Engineer: The target is a bacterial haloacid dehalogenase, possibly one domain of it, and the binder is an 80-residue minibinder.

Target sequence: MISAIFFDLYGTLIDIRTDEHDPWVYSFLSQYLSYHSVKVSPEELKEAYFNEIRRHFEQSEEEYPEVNVSEIFHEIMLKNGKTKYAKAVFRDTALLFRSLTMRHFCLFPSVTDTLTRLAEGYRMAIISDAQWIFAGPEMETLGLDRFFKHRIFSSRLGFKKPDVRLFELAMKKLGVKPEESIYICDNPQRDLVGAKRAGMKCILFRSECLEYSDLIAEGCFFDYSVLENILNAIL

Starting binder: MDLEKIKEALKSRKDDPEAMIEYLKEVFPQLDPNDGDDRIKFFRIIRYVFDLYGGKIEDRRLMKLLFDYLKRFLFGSRSS

Backbone model:
């Protein structure tokens, strides 16, 4: 008996597009950082951002490493500025960066109505490869925060999907077993693998490929208005 | 509010930072930080202002205004 539904966030509930390569992002951010005594050109800032992330991935002992973007900016600021910064300063830098990259940002159609109905019968939580400092405010802006008391974000843990520990933590937070659990997601390679490693059922959003590496999703859907019917068919 | 009319008004104020600041103080409060379309429009306006000055704004009052409104759009809907 399914009693818990876990959702991926970006690409599943939130239709989002960002551009971290747009030179404008680094031109504006470089000028912002100069007011915090950080001397770095826009080109140097862009290079440092991607290089620091790459170094963290290469140096990690995790099989599926994840970074904390606010700590990435903290390292860049320390290297090019003062010897210390308050946490709020490098957190705000990361939030500004995210905002400068935003190009499209909304819920997929029928998400709110569907979650409202599902909340009557299911416990729900988020499992997402995300920066929690971005996802929290973005969920609040889109009205998702009221549906998800428990949220598992890769950036808080230092590892990402398909690491089974993300799914195990989520089930622990809701007090449910794998056989009571279903994951709604959009990427067979990460999401299906992660869910199945954890013993959960999986339904794919806007993916026609139900199978990856001999793992099979229980279904797929392309419109949230039909998700409740698919869940009923699985029970 | 018409983004093309806003851009025209911004362009005409490029050489008068005080007029630029006063105009943005009229425009920014009309955008709802809890509305996704208004959030995107807000950042398009910020980008346009920044581009008008060739990617470097020297007037500290104008920069402070932009940063204050960026902060509202980052945190304006939260209770913390």
């Amino acid at each position: 008996m399914i009693s818990a539904i876990f959702f991926d966030l970006y690409g599943t509930l939130i239709d989002i597009r960002t551009d971290e390569h747009d030179p404008w992002v680094y031109s504006f951010l470089s000028q912002y950082l100069s007011y915090h005594s950080v001397k770095v050109s826009p080109e140097e800032l862009k290079e440092a951002y991607f290089n620091e992330i790459r170094r963290h991935f290469e140096q990690s002992e995790e099989e599926y490493p994840e970074v904390n973007v606010s700590e990435i900016f903290h390292e860049i600021m320390l290297k090019n500025g003062k010897t210390k910064y308050a946490k709020a300063v490098f957190r705000d830098t990361a939030l500004l960066f995210r905002s400068l990259t935003m190009r499209h940002f909304c819920l997929f159609p029928s998400v709110t109505d569907t979650l409202t109905r599902l909340a009557e019968g299911y416990r729900m939580a988020i499992i997402s490869d995300a920066q929690w400092i971005f996802a929290g405010p973005e969920m609040e802006t889109l009205g998702l925060d009221r549906f998800f008391k428990h949220r598992i974000f890769s950036s808080r843990l230092g590892f990402k999907k398909p690491d089974v520990r993300l799914f195990e933590l989520a089930m622990k937070k809701l007090g449910v077993k794998p056989e009571e659990s279903i994951y709604i997601c959009d990427n067979p390679q990460r999401d299906l693998v992660g869910a199945k490693r954890a013993g959960m059922k999986c339904i794919l959003f806007r993916s026609e490929c139900l199978e990856y590496s001999d793992l099979i999703a229980e279904g797929c859907f392309f419109d949230y208005s039909v998700l409740e019917n698919i869940l009923n068919a699985i029970l | 509010m018409d983004l093309e009319k806003i851009k025209e008004a911004l362009k005409s104020r490029k050489d008068d930072p005080e007029a630029m600041i006063e105009y943005l103080k009229e425009v920014f409060p009309q955008l709802d930080p809890n509305d996704g379309d208004d959030r995107i429009k807000f950042f398009r306006i910020i980008r346009y202002v920044f581009d008008l000055y060739g990617g470097k704004i020297e007037d500290r009052r104008l920069m402070k205004l932009l940063f204050d409104y960026l902060k509202r759009f980052l945190f304006g809907s939260r209770s913390s």

What is the site like?

Analyst: It is mostly helical, with aromatic and aliphatic target residues such as Trp24, Phe28, Tyr32 and Leu96 alongside polar ones such as Asp22, Gln31 and Ser99. Every structure and outcome here is a computed prediction, with no laboratory measurement behind it.

Engineer: What does mutating the binder's glycine 76 to asparagine do?

Analyst: It is computed to be neutral. Neither residue makes a lasting target contact from this loop position, so the starting design remains the current lead.

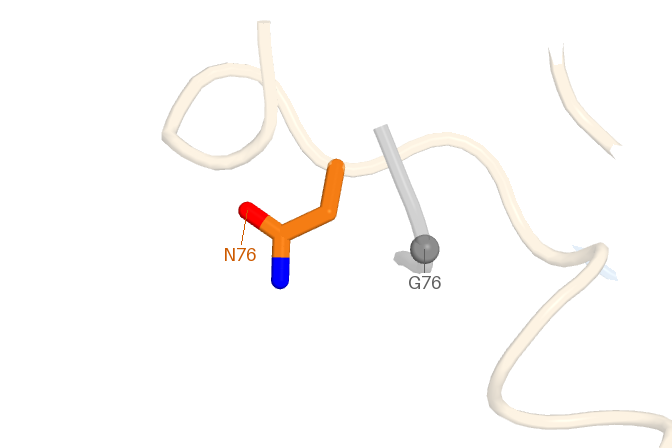
Glycine 76 to asparagine, with the old binder overlaid on the new pose, the old residue gray and the new orange; target residues, blue in close-ups, are too distant to appear. Dashes in these pictures mark polar contacts in a single prediction; the discussion ignores those that don't recur across predictions.

Engineer: And isoleucine 46 to phenylalanine with aspartate 51 to tyrosine?

Analyst: That variant is computed to be strongly unfavorable and is dropped. In helix 3, Ile46 rests against the target's Phe28, while Asp51 has no stable partner. The variant cannot be placed reliably on the target, so contacts cannot explain the loss.

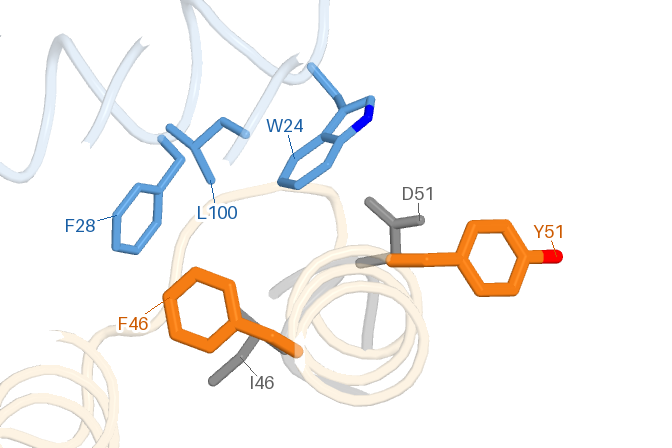
Isoleucine 46 to phenylalanine and aspartate 51 to tyrosine, with target Trp24, Phe28 and Leu100.

Engineer: What about isoleucine 40 to valine plus leucine 74 to lysine?

Analyst: The prediction is essentially unchanged, and the lead stays. In helix 3, the smaller Val40 keeps the target's Arg103 but loses Met102. Loop residue 74 trades the target's Leu95 for Asp92, a plausible neighbor for a positive lysine.

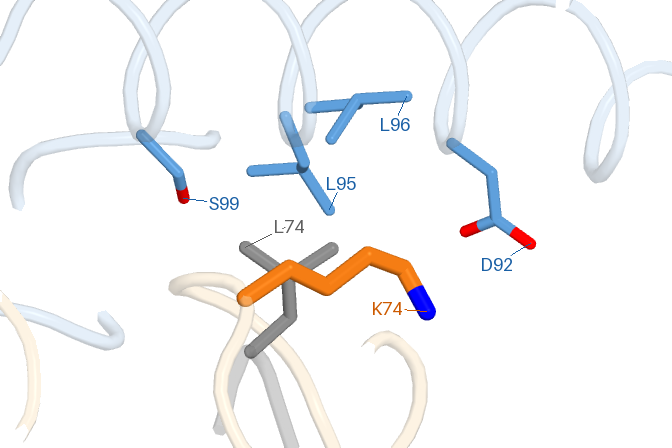
Leucine 74 to lysine, with target Asp92, Leu95, Leu96 and Ser99.

Engineer: How do phenylalanine 43 to tyrosine and arginine 47 to lysine fare?

Analyst: Together they are computed to be unfavorable and are not kept. Both lie in helix 3. Phe43 packs against the target's Ser99, whereas Tyr43 hydrogen-bonds to Asp22, Trp24 and Arg103. Lys47 still touches the target's Trp24 but lacks arginine's salt bridge to Asp22. The new hydrogen bonds may not repay the cost of burying a hydroxyl, though this variant cannot separate the mutations.

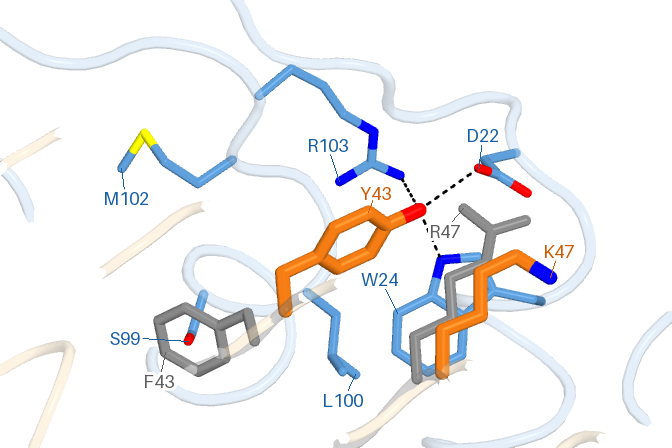
Phenylalanine 43 to tyrosine and arginine 47 to lysine, with target Asp22, Trp24, Ser99 and Arg103.

Engineer: What happens with leucine 70 to alanine?

Analyst: This mutation is computed to be strongly favorable, and the variant becomes the current lead. Leu70, in helix 4, lies against the target's Phe28 and Leu96, while alanine only grazes Leu96. Elsewhere, binder Arg39 gains a hydrogen bond to target Thr141, and binder Phe43 and Phe50 reach Leu96 and Gln31 respectively, although contacts with target Tyr35 and Leu95 are lost. Perhaps leucine crowds the interface, and trimming it lets helix 3 settle.

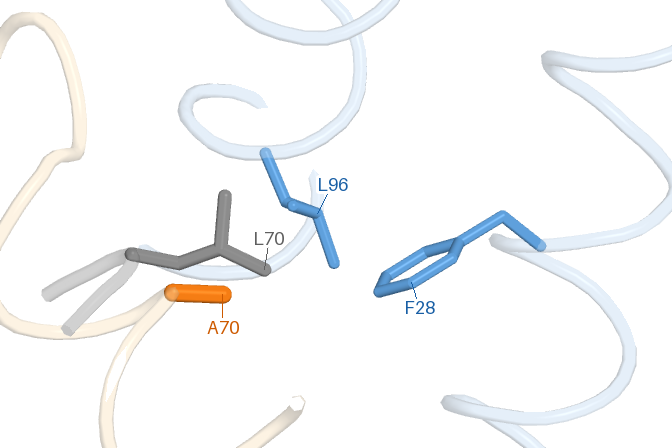
Leucine 70 to alanine, with target Phe28 and Leu96.

Engineer: On that lead, what about leucine 74 to asparagine with glycine 76 to leucine?

Analyst: The computed effect is unfavorable, so neither is carried forward. Asn74 keeps leucine's contacts with target Leu95 and Leu96, adding hydrogen bonds to Ser99 and the backbone of Asp92 and Leu96. Gly76 skims the target's Arg91, Leu95 and Pro137, and Leu76 skims only Pro137. Burying an amide or losing glycine's flexibility could be responsible.

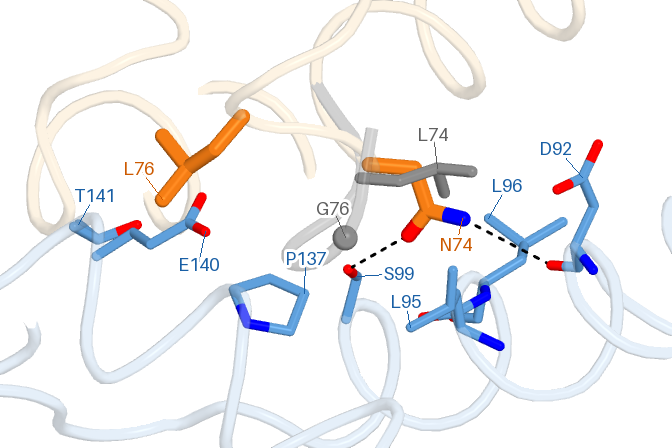
Leucine 74 to asparagine and glycine 76 to leucine, with target Asp92, Leu95, Leu96, Ser99 and Pro137.

Engineer: And leucine 74 to alanine with phenylalanine 75 to leucine?

Analyst: This pair comes out neutral, leaving the lead in place. Ala74 keeps the target's Leu96 but loses Leu95. In the same loop, Phe75 makes a backbone hydrogen bond to target Ser99 and nestles against Ser99, Met102, Phe105 and Glu138; Leu75 moves to Asp92 and Leu95. A new salt bridge from binder Lys71 to target Asp92 may help compensate.

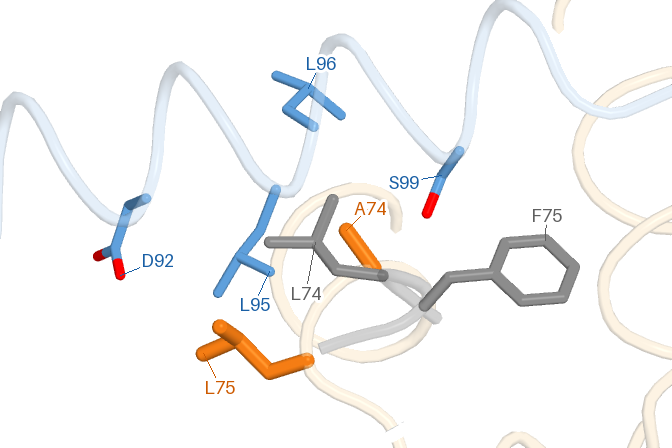
Leucine 74 to alanine and phenylalanine 75 to leucine, old binder overlaid on the new pose, with target Asp92, Leu95, Leu96 and Ser99.

Engineer: What about phenylalanine 50 to methionine with leucine 74 to alanine?

Analyst: The variant is computed to be favorable and becomes the current lead. In helix 3, Met50 retains the ring's contacts with target Ser27 and Phe28 but releases Gln31, which gains a hydrogen bond with the backbone of binder Gly55. Ala74 only brushes the target's Leu95, Leu96 and Ser99, and binder Ala70 now meets Phe28. Flexible methionine may make room around Gln31, but it is not tried alone, so the credit belongs to the pair.

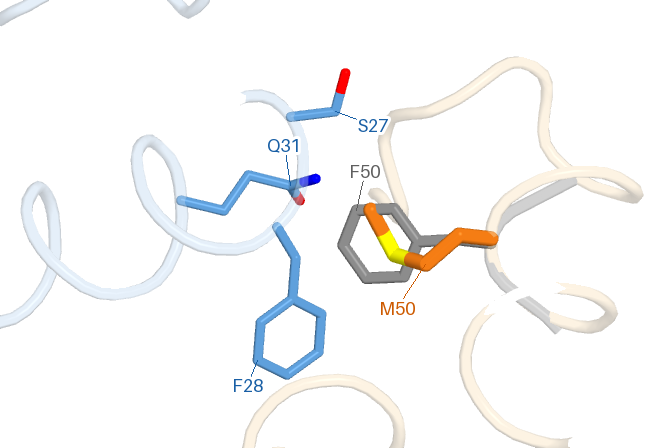
Phenylalanine 50 to methionine, with target Ser27, Phe28 and Gln31.

Engineer: What does arginine 47 to lysine do alone?

Analyst: It is computed to be neutral and is not adopted. Packing against target Trp24 survives, while both the Asp22 salt bridge and the closeness to positive Arg103 disappear, possibly offsetting each other. This points toward Tyr43 as the problem in the earlier pair, though the lead differs.

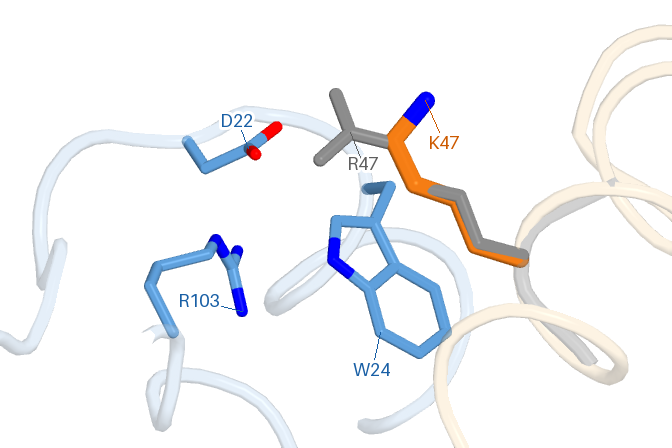
Arginine 47 to lysine, with target Asp22, Trp24 and Arg103.

Engineer: And arginine 78 to lysine?

Analyst: No real change is computed, and the lead stands. Neither side chain holds a steady target contact from this loop position.

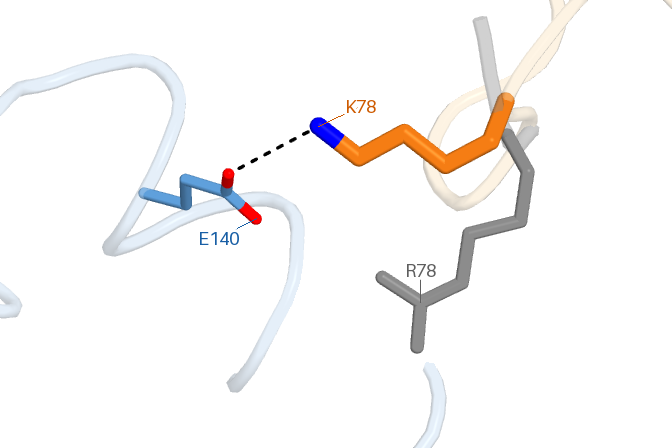
Arginine 78 to lysine, with target Glu140.

Engineer: How about lysine 71 to arginine?

Analyst: The prediction is neutral, so lysine stays. From helix 4 it lightly touches the target's Tyr32 and Asp92. Arginine packs more fully against Tyr32, without evident benefit.

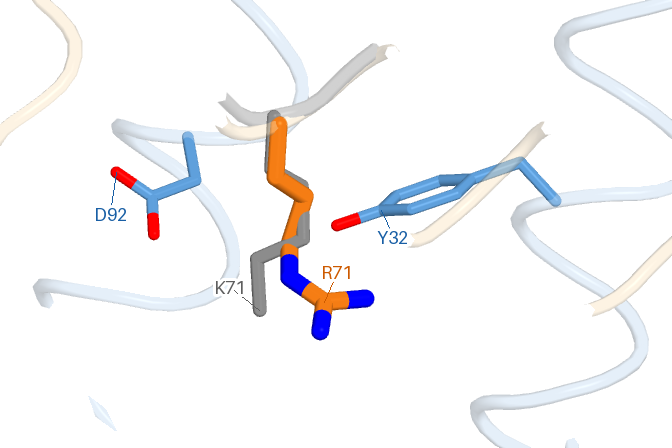
Lysine 71 to arginine, with target Tyr32 and Asp92.

Engineer: What comes of aspartate 35 to asparagine with phenylalanine 75 to asparagine?

Analyst: The variant is computed to be level with the lead and is set aside. Loop residue 35 goes from no stable contact to grazing target Thr141. Asn75 gives up phenylalanine's contacts around target Ser99 for a hydrogen bond to Asp92, while binder Ala74 settles onto Leu95 and Leu96. The loop seems to have alternative resting places.

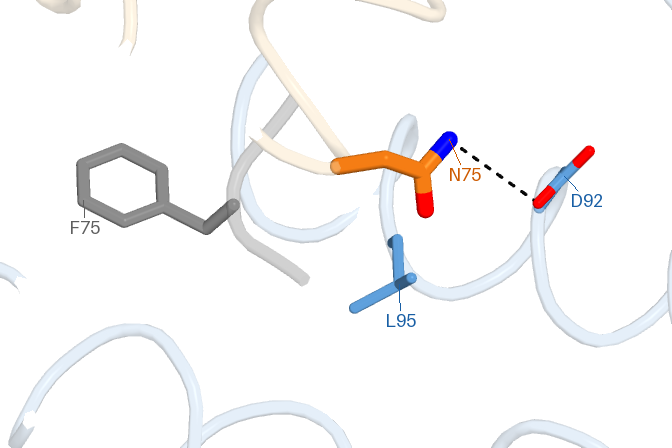
Phenylalanine 75 to asparagine, old binder overlaid on the new pose, with target Asp92 and Leu95.

Engineer: And phenylalanine 75 to valine?

Analyst: This is also computed to be neutral, and the lead is retained. Val75 leaves the target's Ser99 patch for Asp92, which also forms a salt bridge with binder Lys71. Despite its extensive contacts, the ring appears replaceable.

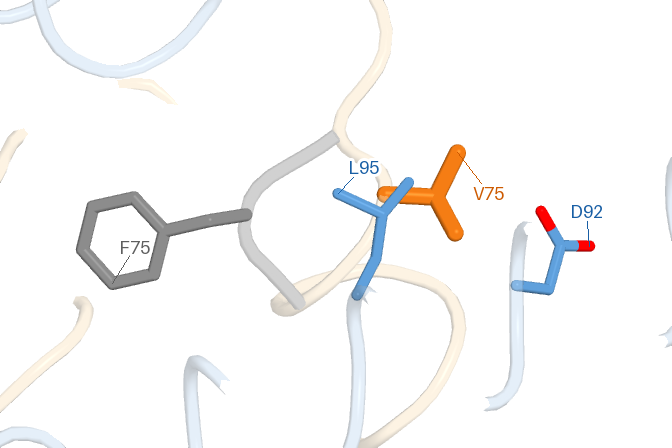
Phenylalanine 75 to valine, old binder overlaid on the new pose, with target Asp92 and Leu95.

Engineer: What about phenylalanine 67 to valine?

Analyst: The mutation is computed to be unfavorable and is discarded. Phe67, in helix 4, spans the target's Phe28, Gln31, Tyr32 and Tyr35, whereas valine reaches only Tyr32. The binder's backbone hydrogen bonds to target Gln31 and Ser99 also vanish. Valine is probably too short to cover this aromatic patch.

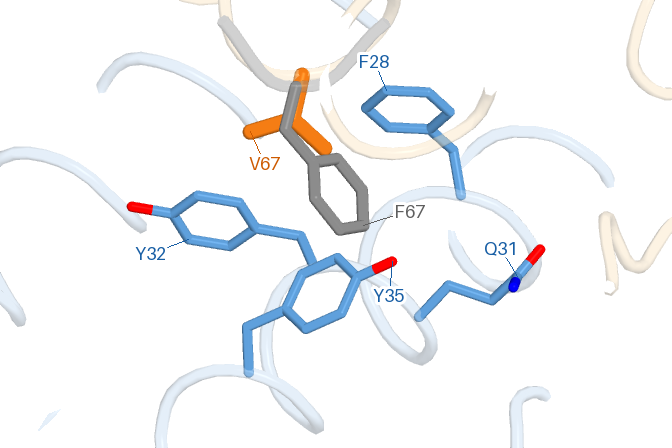
Phenylalanine 67 to valine, with target Phe28, Gln31, Tyr32 and Tyr35.

Engineer: And arginine 60 to valine?

Analyst: Its computed effect is negligible, so it is not kept. Arg60, in helix 4, only brushes target Tyr35, and valine has no lasting contact, so there seems little to lose.

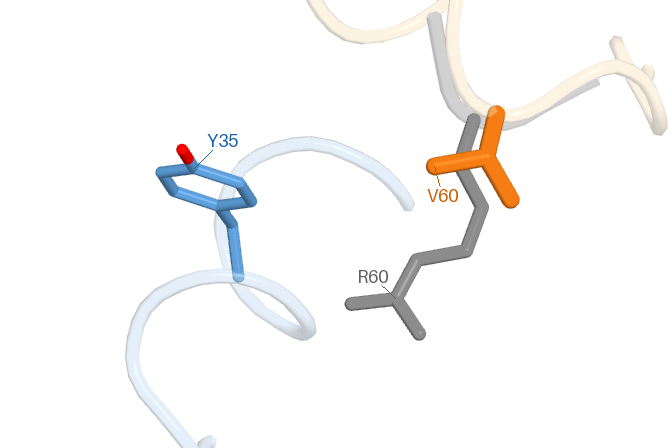
Arginine 60 to valine, with target Tyr35.

Engineer: Which design is best overall?

Analyst: The one combining leucine 70 to alanine, phenylalanine 50 to methionine and leucine 74 to alanine. It is computed to be far more favorable than the start, with a confidently predicted interface.

Final binder: MDLEKIKEALKSRKDDPEAMIEYLKEVFPQLDPNDGDDRIKFFRIIRYVMDLYGGKIEDRRLMKLLFDYAKRFAFGSRSS

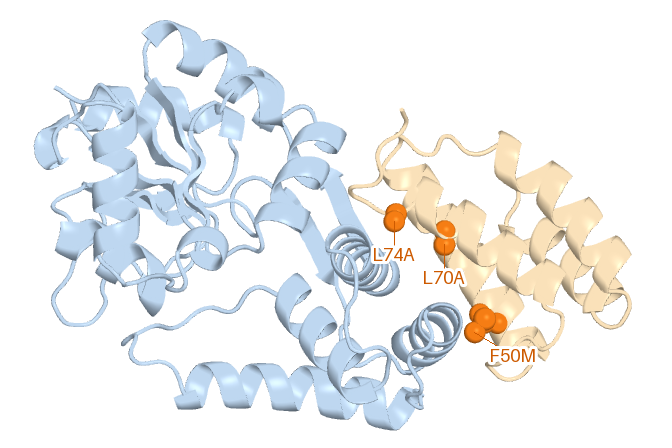
The whole final complex, target pale blue and binder pale orange, with side chains that differ from the start as orange spheres.

Engineer: So what does this target want from a binder?

Analyst: The predictions favor a hydrophobic face on helices 3 and 4. Binder Phe43, Ile46 and Met63 together cover the target's Trp24, Phe28 and Leu96, and a large ring at binder position 67 spans the patch around Tyr32. Position 70 does best small, and flexible Met50 is favored in combination with small Ala74. Around this core, the backbone of binder Gly55 and Ile57 hydrogen-bonds to target Gln31, and binder Arg39 to Thr141.

Binder positions 47, 60, 71, 75 and 78 tolerate the single mutations tried. The predictions disfavor leucine at 70 and valine at 67, as well as the pairs Phe46 with Tyr51, Tyr43 with Lys47, and Asn74 with Leu76. Overall they favor well-fitted nonpolar side chains over extra side-chain hydrogen bonds within the hydrophobic face.